Substitutions in a minibinder against DNA polymerase III subunit chi

The target is DNA polymerase III subunit chi from Aquabacterium sp.

Target sequence: MNVIFHFNVPDKLGYALRLARKVHAGGHRAMIVGADADLDKLNRWLWEQDPNDFVPHVRVPRSGAVAPRLLPTPLWLGEAPAEAGCGLLLNLGDDMPTPLDRVARVNELVSTDPEDRSRARARWRRYEELGWSIQRHEVPS

Starting binder: MKKLKLKWLIVRVEITDKDGNKEVKLILYPILAPDKKDAKEVAKELEKEHLKNLERAVKRAKKKTGESKTVKVKVYLKGDEKKQ

Here is the predicted structure of the unmutated complex.
Amino acid sequence: MNVIFHFNVPDKLGYALRLARKVHAGGHRAMIVGADADLDKLNRWLWEQDPNDFVPHVRVPRSGAVAPRLLPTPLWLGEAPAEAGCGLLLNLGDDMPTPLDRVARVNELVSTDPEDRSRARARWRRYEELGWSIQRHEVPS
Amino acid sequence: MKKLKLKWLIVRVEITDKDGNKEVKLILYPILAPDKKDAKEVAKELEKEHLKNLERAVKRAKKKTGESKTVKVKVYLKGDEKKQ
């Protein structure tokens, strides 16, 4: 199990969108976790920013219940159920993502904001305690 | 309670620019459905949703860049491409 920390991300949402499209093009199933407002914005952008390059996706509602017909969806905005088979996780949020026991790879996104960097260092230490392989990637400015 | 089976839908998006140039994109869209009839109902629902969202996206792009495009969407069960 491994995590990649992407540091100095100037635009987390744009970066997450590009990474999600790359992951989908590679044939992988992924979930993106974070604040509801960010996930709602990504949901809108996936429909709107590139009408020629749509990725099938589902926005997980606050209730957490998702229609069974959607289980094979390759991209989840919110915590995907175990039956969705999402082995990849993109973390936009401040907290350790939950369902780490069923993901093989995490991409942690860290902006240039000092408080965001501080919260990311806390998550880095938590991954070390869990015995994860950790990689650092600095995003060019 | 009916057993759900993996079905593949094809979302065919055709975009025409102001010069009449066409681009066609086929998107594989997985769903679970108990049978072909229910999968076709989902396809009709997805077609309406996809068209609505893509027309909104085209309007937004026109406001932002002046680019004028039209969109057509068809959604059908994979394997039914040649049916009437």
């Amino acid at each position: 199990m491994n995590v990649i920390f992407h540091f100095n991300v100037p635009d987390k949402l744009g970066y997450a969108l590009r990474l999600a499209r790359k992951v989908h093009a590679g044939g992988h199933r992924a979930m993106i976790v974070g604040a509801d407002a960010d996930l709602d914005k990504l949901n809108r952008w996936l429909w709107e920013q590139d009408p020629n390059d749509f990725v099938p996706h589902v926005r997980v509602p606050r209730s957490g219940a998702v229609a069974p017909r959607l289980l094979p969806t390759p991209l989840w905005l919110g915590e995907a159920p175990a039956e969705a088979g999402c082995g990849l996780l993109l973390n936009l949020g401040d907290d350790m993502p939950t369902p780490l026991d069923r993901v093989a790879r995490v991409n942690e996104l860290v902006s240039t904001d000092p408080e965001d960097r501080s919260r990311a260092r806390a998550r880095w230490r938590r991954y070390e305690e869990l015995g994860w392989s950790i990689q650092r990637h600095e995003v060019p400015s | 309670m009916k057993k759900l089976k993996l079905k593949w839908l094809i979302v065919r998006v055709e975009i025409t620019d102001k010069d009449g140039n066409k681009e066609v994109k086929l998107i594989l869209y997985p769903i679970l459905a108990p049978d072909k009839k229910d999968a076709k109902e989902v396809a009709k629902e997805l077609e309406k949703e996809h068209l609505k969202n893509l027309e909104r996206a085209v309007k937004r792009a026109k406001k932002k860049t002046g680019e004028s495009k039209t969109v057509k969407v068809k959604v059908y069960l994979k394997g039914d491409e040649k049916k009437q």

All structures and binding effects described here are computed predictions, not experimental measurements.

1. The first mutant carries L6Y, I15H, I31D and A57H. On the binder's strands, Leu6 rests on target Pro72, Ile15 meets target Pro51, and Ile31 grazes target Arg69 and Pro72. Ala57, in the binder's helix, touches target Glu48. The mutant comes out far behind in the prediction, so the starting design remains the incumbent. No reliable bound pose emerges to show which substitution is responsible.

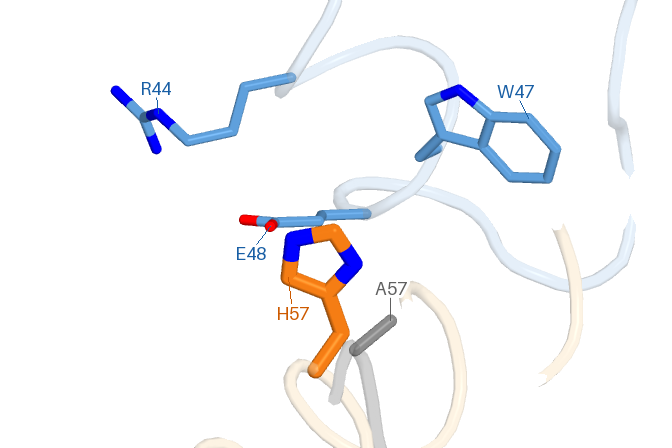
A57H overlaid on the earlier pose, with the old side chain gray, the new one orange, and target Arg44, Trp47 and Glu48 blue. In every panel, a dashed line is a polar contact in that particular model; the description keeps to bonds found in a majority of the models.

2. Y29F changes a second-strand residue lying on target Phe54 and Pro56. With it, E45Y, N53F and A57Y replace helix residues that respectively brush target Arg69 and contact target Trp47 and Glu48. The set is expected to hurt badly and is dropped. The binder cannot be placed with confidence; three new rings on the helix may crowd the interface.

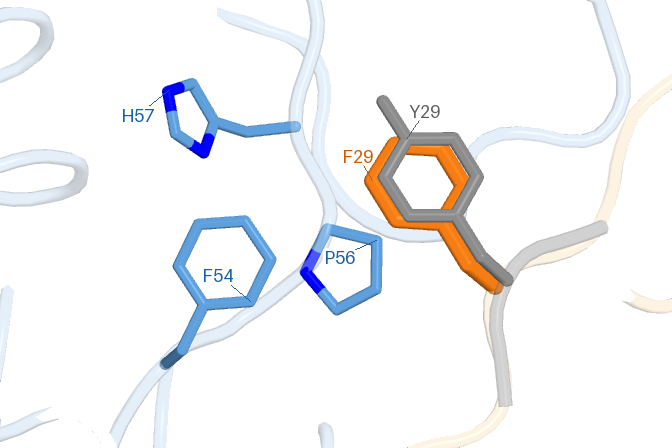
Y29F beside target Phe54, Pro56 and His57.

3. N53H and V58A both fall in the binder's helix, where Asn53 leans on target Trp47 and Val58 has no lasting target contact. This mutant comes out ahead in the prediction and becomes the incumbent. His53 stays on target Trp47 and adds packing and a hydrogen bond with target Glu48, while binder Leu46 also reaches the tryptophan. A flat, polar ring plausibly suits this aromatic and acidic pair, though V58A may contribute.

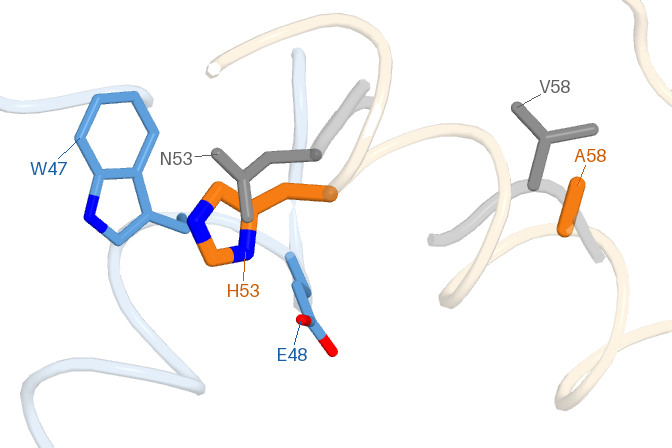
N53H and V58A with target Trp47 and Glu48.

4. H50F alters a helix residue set against target Trp47 and Phe54, and K64R one with no steady partner. The pair is expected to reduce affinity and is not kept. Phe50 meets the same two rings, but binder Leu46 loses target Trp47. That loss may matter, although the effects of the two substitutions cannot be separated.

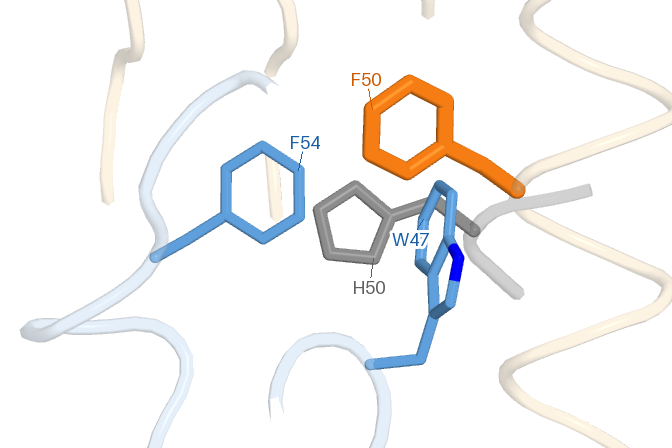
H50F next to target Trp47 and Phe54.

5. This mutant combines L4F, P30Y, L32I and A57G. Binder loop residue Leu4 skims target Pro68, Pro30 sits on target Pro72 and Pro74, and Ala57 meets target Glu48. Second-strand Leu32 nestles among target Pro68, Arg69, Leu71 and Pro72, with a backbone hydrogen bond to the arginine. The prediction puts the mutant far behind the incumbent. It has no dependable pose, perhaps because tyrosine fits poorly where the compact proline lay.

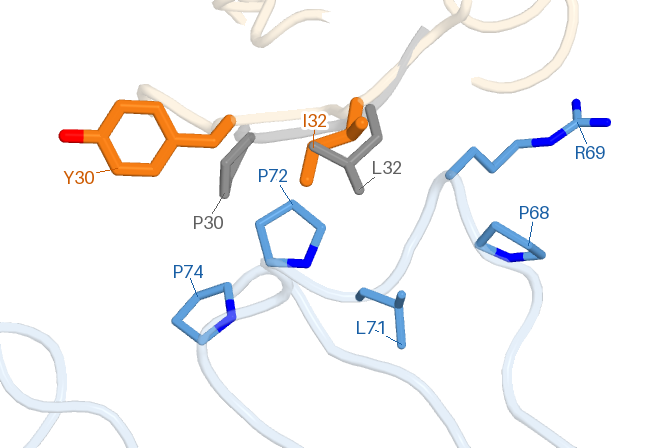
L32I and P30Y overlaid on the earlier pose, with target Pro68, Arg69, Leu71, Pro72 and Pro74.

6. V13W and K25H replace strand residues that respectively touch target Pro51 and hydrogen-bond to the backbone of target Asn52. In the helix, E49W and R56H replace one resting on target Trp47 and one grazing target Glu48. Together they are expected to hurt, and the incumbent stands. Trp13 adds target Phe54, and His25 engages target Pro51 and Asn52, but neither new helix residue holds a contact. Binder Glu23, Leu46 and Leu54 also lose contacts, which may outweigh the gains.

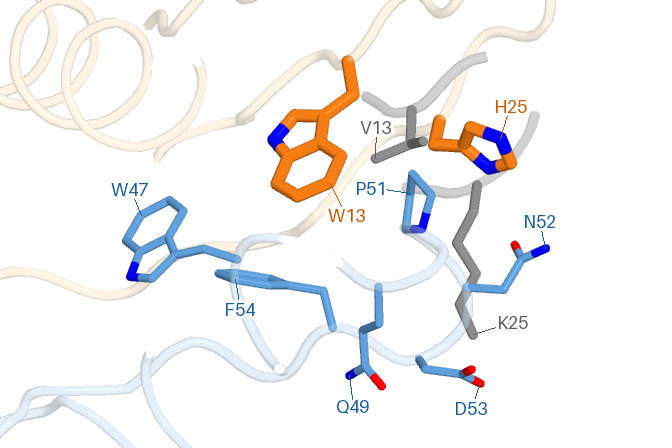
V13W and K25H near target Trp47, Pro51, Asn52 and Phe54.

7. E23N and K25A remove two charges from the binder's second strand, where both old residues hydrogen-bond to target Asn52. The pair is expected to enhance affinity and is carried forward. Asn23 retains a hydrogen bond, and Ala25 fits against target Pro51 and Asn52. Binder Leu54 replaces Leu46 and Glu49 on target Trp47, and binder Tyr29 leaves target Phe54. A short side chain at position 25 may let the strand settle closer, but neither substitution is tested alone.

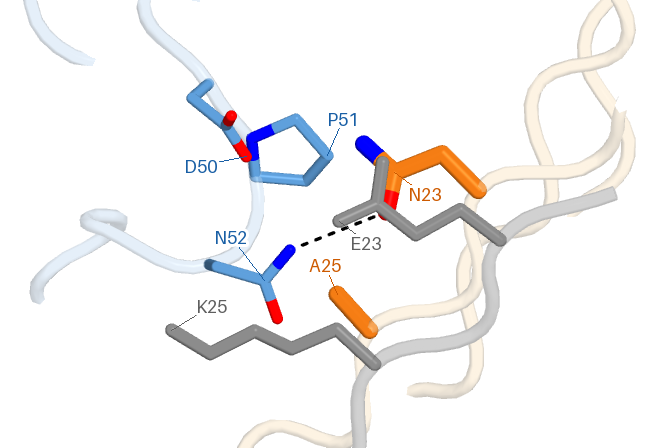
E23N and K25A with target Asp50, Pro51 and Asn52, the old binder overlaid on the new pose.

8. V24I changes a strand residue at the fringe of target Asn52, and V42A shortens a helix residue lying on target Arg69. Predicted binding is essentially unchanged, so the incumbent stays. Ile24 remains marginal and Ala42 only brushes the arginine, suggesting that the valine's contact there is dispensable.

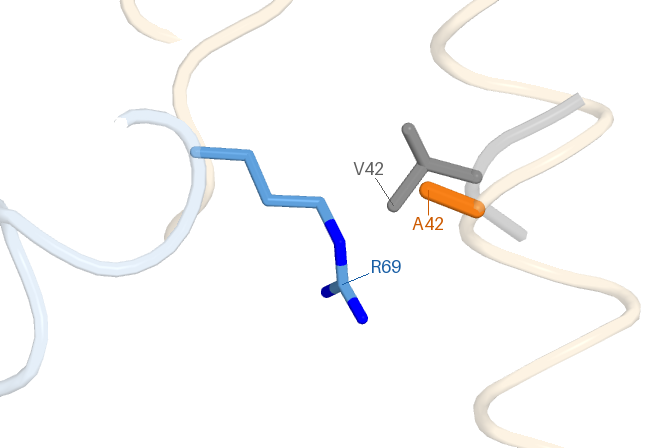
V42A beside target Arg69.

9. A25R lengthens the residue facing target Pro51 and Asn52, while H53N restores the original residue over target Trp47. Affinity is expected to fall sharply, and neither is adopted. Both new residues keep those partners and binder Leu32 gains target Pro68, but binder Asn23 loses its hydrogen bond. The contacts hardly explain so large a drop, though it agrees with mutants 3 and 7 in favoring His53, Ala25 or both.

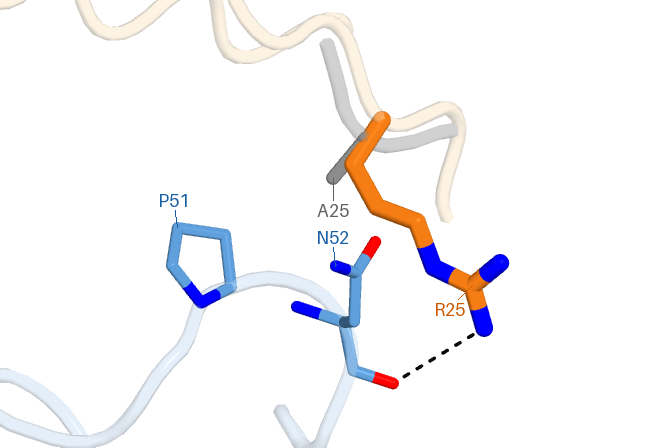
A25R with target Pro51 and Asn52.

10. L6K, V13F, P30F and L54V come together. Binder Leu6 covers target Pro72, Val13 meets target Pro51, Pro30 lies among target Pro56, Pro72 and Pro74, and Leu54 touches target Trp47. The mutant falls far behind in the prediction and is set aside. No trustworthy pose is found; added charge and bulk may both be unwelcome on these nonpolar prolines.

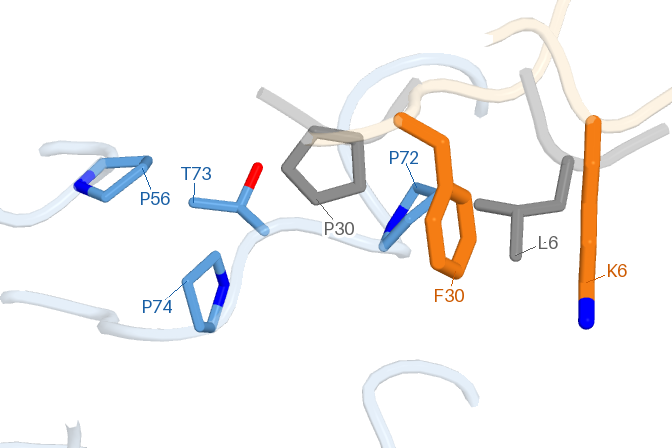
P30F and L6K near target Pro56, Pro72, Thr73 and Pro74.

11. V13I, A25V, I27F and L28R all enlarge strand residues. Val13 contacts target Pro51, Ala25 target Pro51 and Asn52, and Ile27 target Phe54 and Pro56, the last of which binder Leu28 skims. The combination is expected to hurt, leaving the incumbent in place. Phe27 trades target Pro56 for Pro51 and Asn52, Val25 loses target Pro51, and binder Leu54 leaves target Trp47. Although binder Tyr29 regains target Phe54, the extra bulk seems to rearrange packing without improving it.

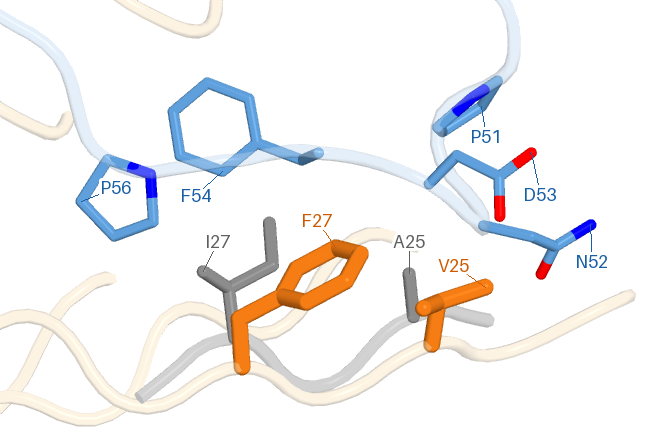
I27F and A25V with target Pro51, Asn52, Phe54 and Pro56.

12. P30I replaces the residue amid target Pro56, Pro72 and Pro74, and H50L the ring against target Trp47 and Phe54. A large predicted loss of affinity rules the pair out. With no credible pose, the cause is uncertain, but this is the third replacement of binder Pro30 to accompany such a result.

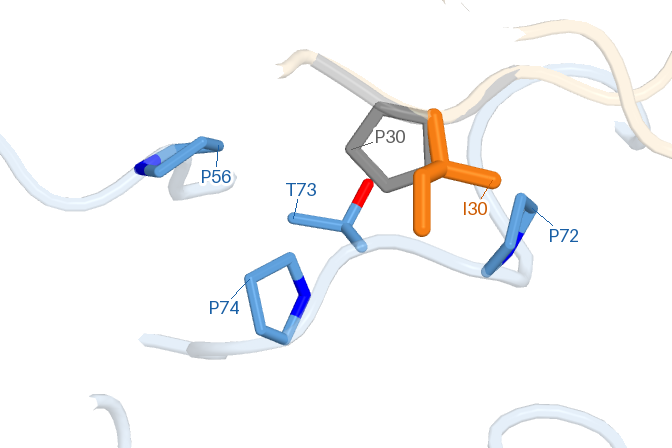
P30I overlaid on the earlier pose, with target Pro56, Pro72, Thr73 and Pro74.

13. Y29T and L32K alter the second strand, where Tyr29 rests on target Pro56 and Leu32 contacts target Arg69, Leu71 and Pro72 alongside its backbone hydrogen bond. The mutant comes out far behind in the prediction and is discarded. Its placement is unresolved. Lysine may be repelled by the target arginine, and threonine offers less packing surface than tyrosine.

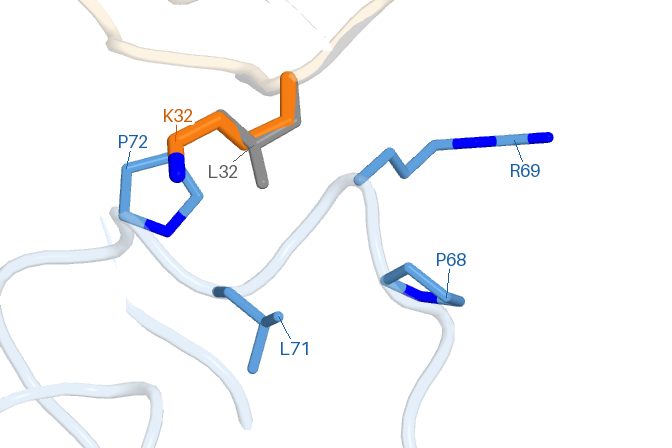
L32K overlaid on the earlier pose, with target Pro68, Arg69, Leu71 and Pro72.

14. I15V and A25M change strand residues on target Pro51, the latter also on target Asn52, while V42E and L54D put acids where the helix meets target Arg69 and Trp47. The set is expected to reduce affinity greatly and is not retained. Glu42 forms a salt bridge with the arginine, and some packing appears elsewhere. However, Val15 and Met25 loosen from target Pro51, Asp54 has no stable contact, and binder Asn23 loses its hydrogen bond. The gains apparently cannot offset these losses.

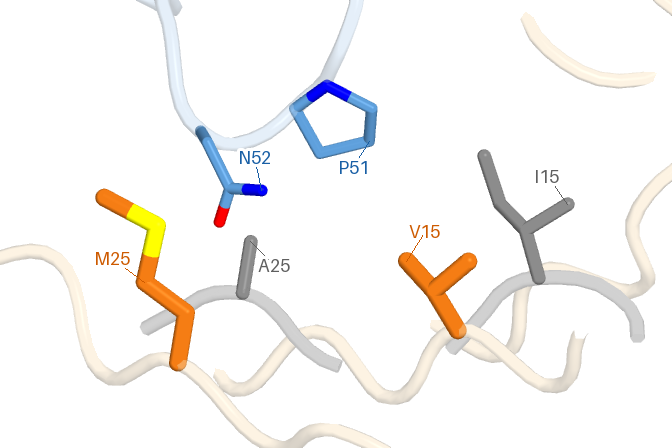
A25M and I15V beside target Pro51 and Asn52.

15. I15Q places a polar residue where isoleucine touches target Pro51, and L32I reshapes the side chain on target Arg69, Leu71 and Pro72. The prediction is about level, and the incumbent holds. Gln15 still meets its proline, and Ile32 keeps the backbone hydrogen bond while exchanging target Leu71 for Pro68. Gains and losses elsewhere may cancel. L32I alone is therefore unlikely to explain mutant 5.

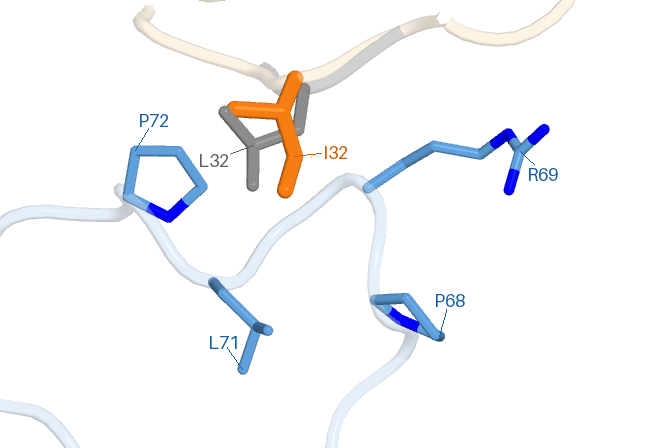
L32I among target Pro68, Arg69, Leu71 and Pro72.

16. This mutant carries L6F, V42A, E49A and H50F. Binder Leu6 lies on target Pro72, Val42 on target Arg69, and His50 on target Trp47 and Phe54, while Glu49 has no steady contact. It comes out ahead in the prediction and takes over as incumbent. Phe6, Ala42 and Phe50 keep those partners, and Ala49 meets target Trp47 as binder Leu54 leaves it. Binder Ile27 shifts from target Pro56 to Pro51, and binder Tyr29 regains target Phe54. A less polar face plausibly suits these rings. Yet H50F also appears in mutant 4, which fell behind, so its value may depend on its neighbors, or other substitutions may supply the gain.

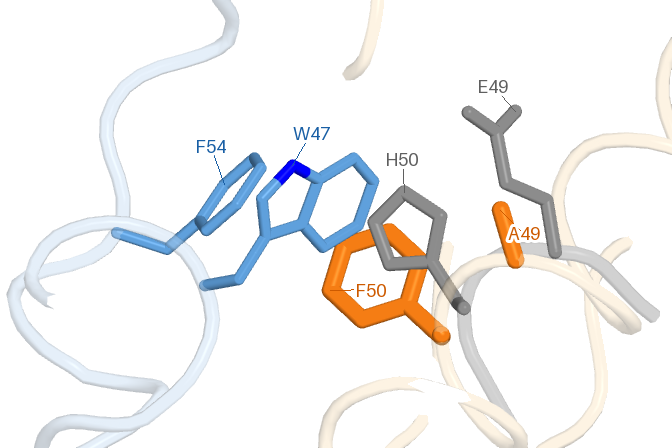
H50F and E49A with target Trp47 and Phe54.

Mutant 16 is the best design overall, far ahead of the start in the prediction and with a confidently modelled interface. It carries L6F, E23N, K25A, V42A, E49A, H50F, N53H and V58A.

Final binder: MKKLKFKWLIVRVEITDKDGNKNVALILYPILAPDKKDAKEAAKELEKAFLKHLERAAKRAKKKTGESKTVKVKVYLKGDEKKQ

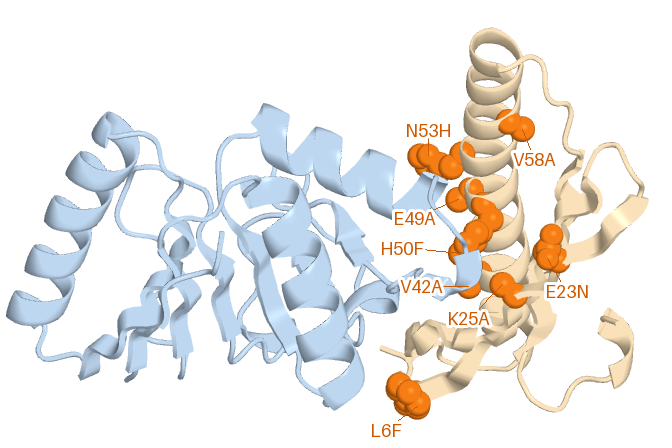
The final complex, with the target pale blue, the binder pale orange and side chains that differ from the start as orange spheres.

The predictions favor a largely nonpolar binder face over the target's aromatic rings and prolines. On the helix, they favor Ala49, a ring at position 50 and His53 around target Trp47, with position 50 also covering target Phe54. On the strands, they favor aliphatic Val13, Ile15 and Ile27 and a small Ala25 around target Pro51, with Tyr29 on target Phe54 and Pro56. Near target Pro72, they favor Pro30, phenylalanine or leucine at 6, and leucine or isoleucine at 32, whose backbone bonds to target Arg69. Salt bridges from binder Glu45 to target Arg69 and from binder Arg60 to target Glu48 flank this face.

The predictions argue against replacing binder Pro30 or Ala57, enlarging positions 13 or 25, and putting charge at 6, 32 or 54. Every mutant carries several substitutions, so each of these preferences is an inference from combinations.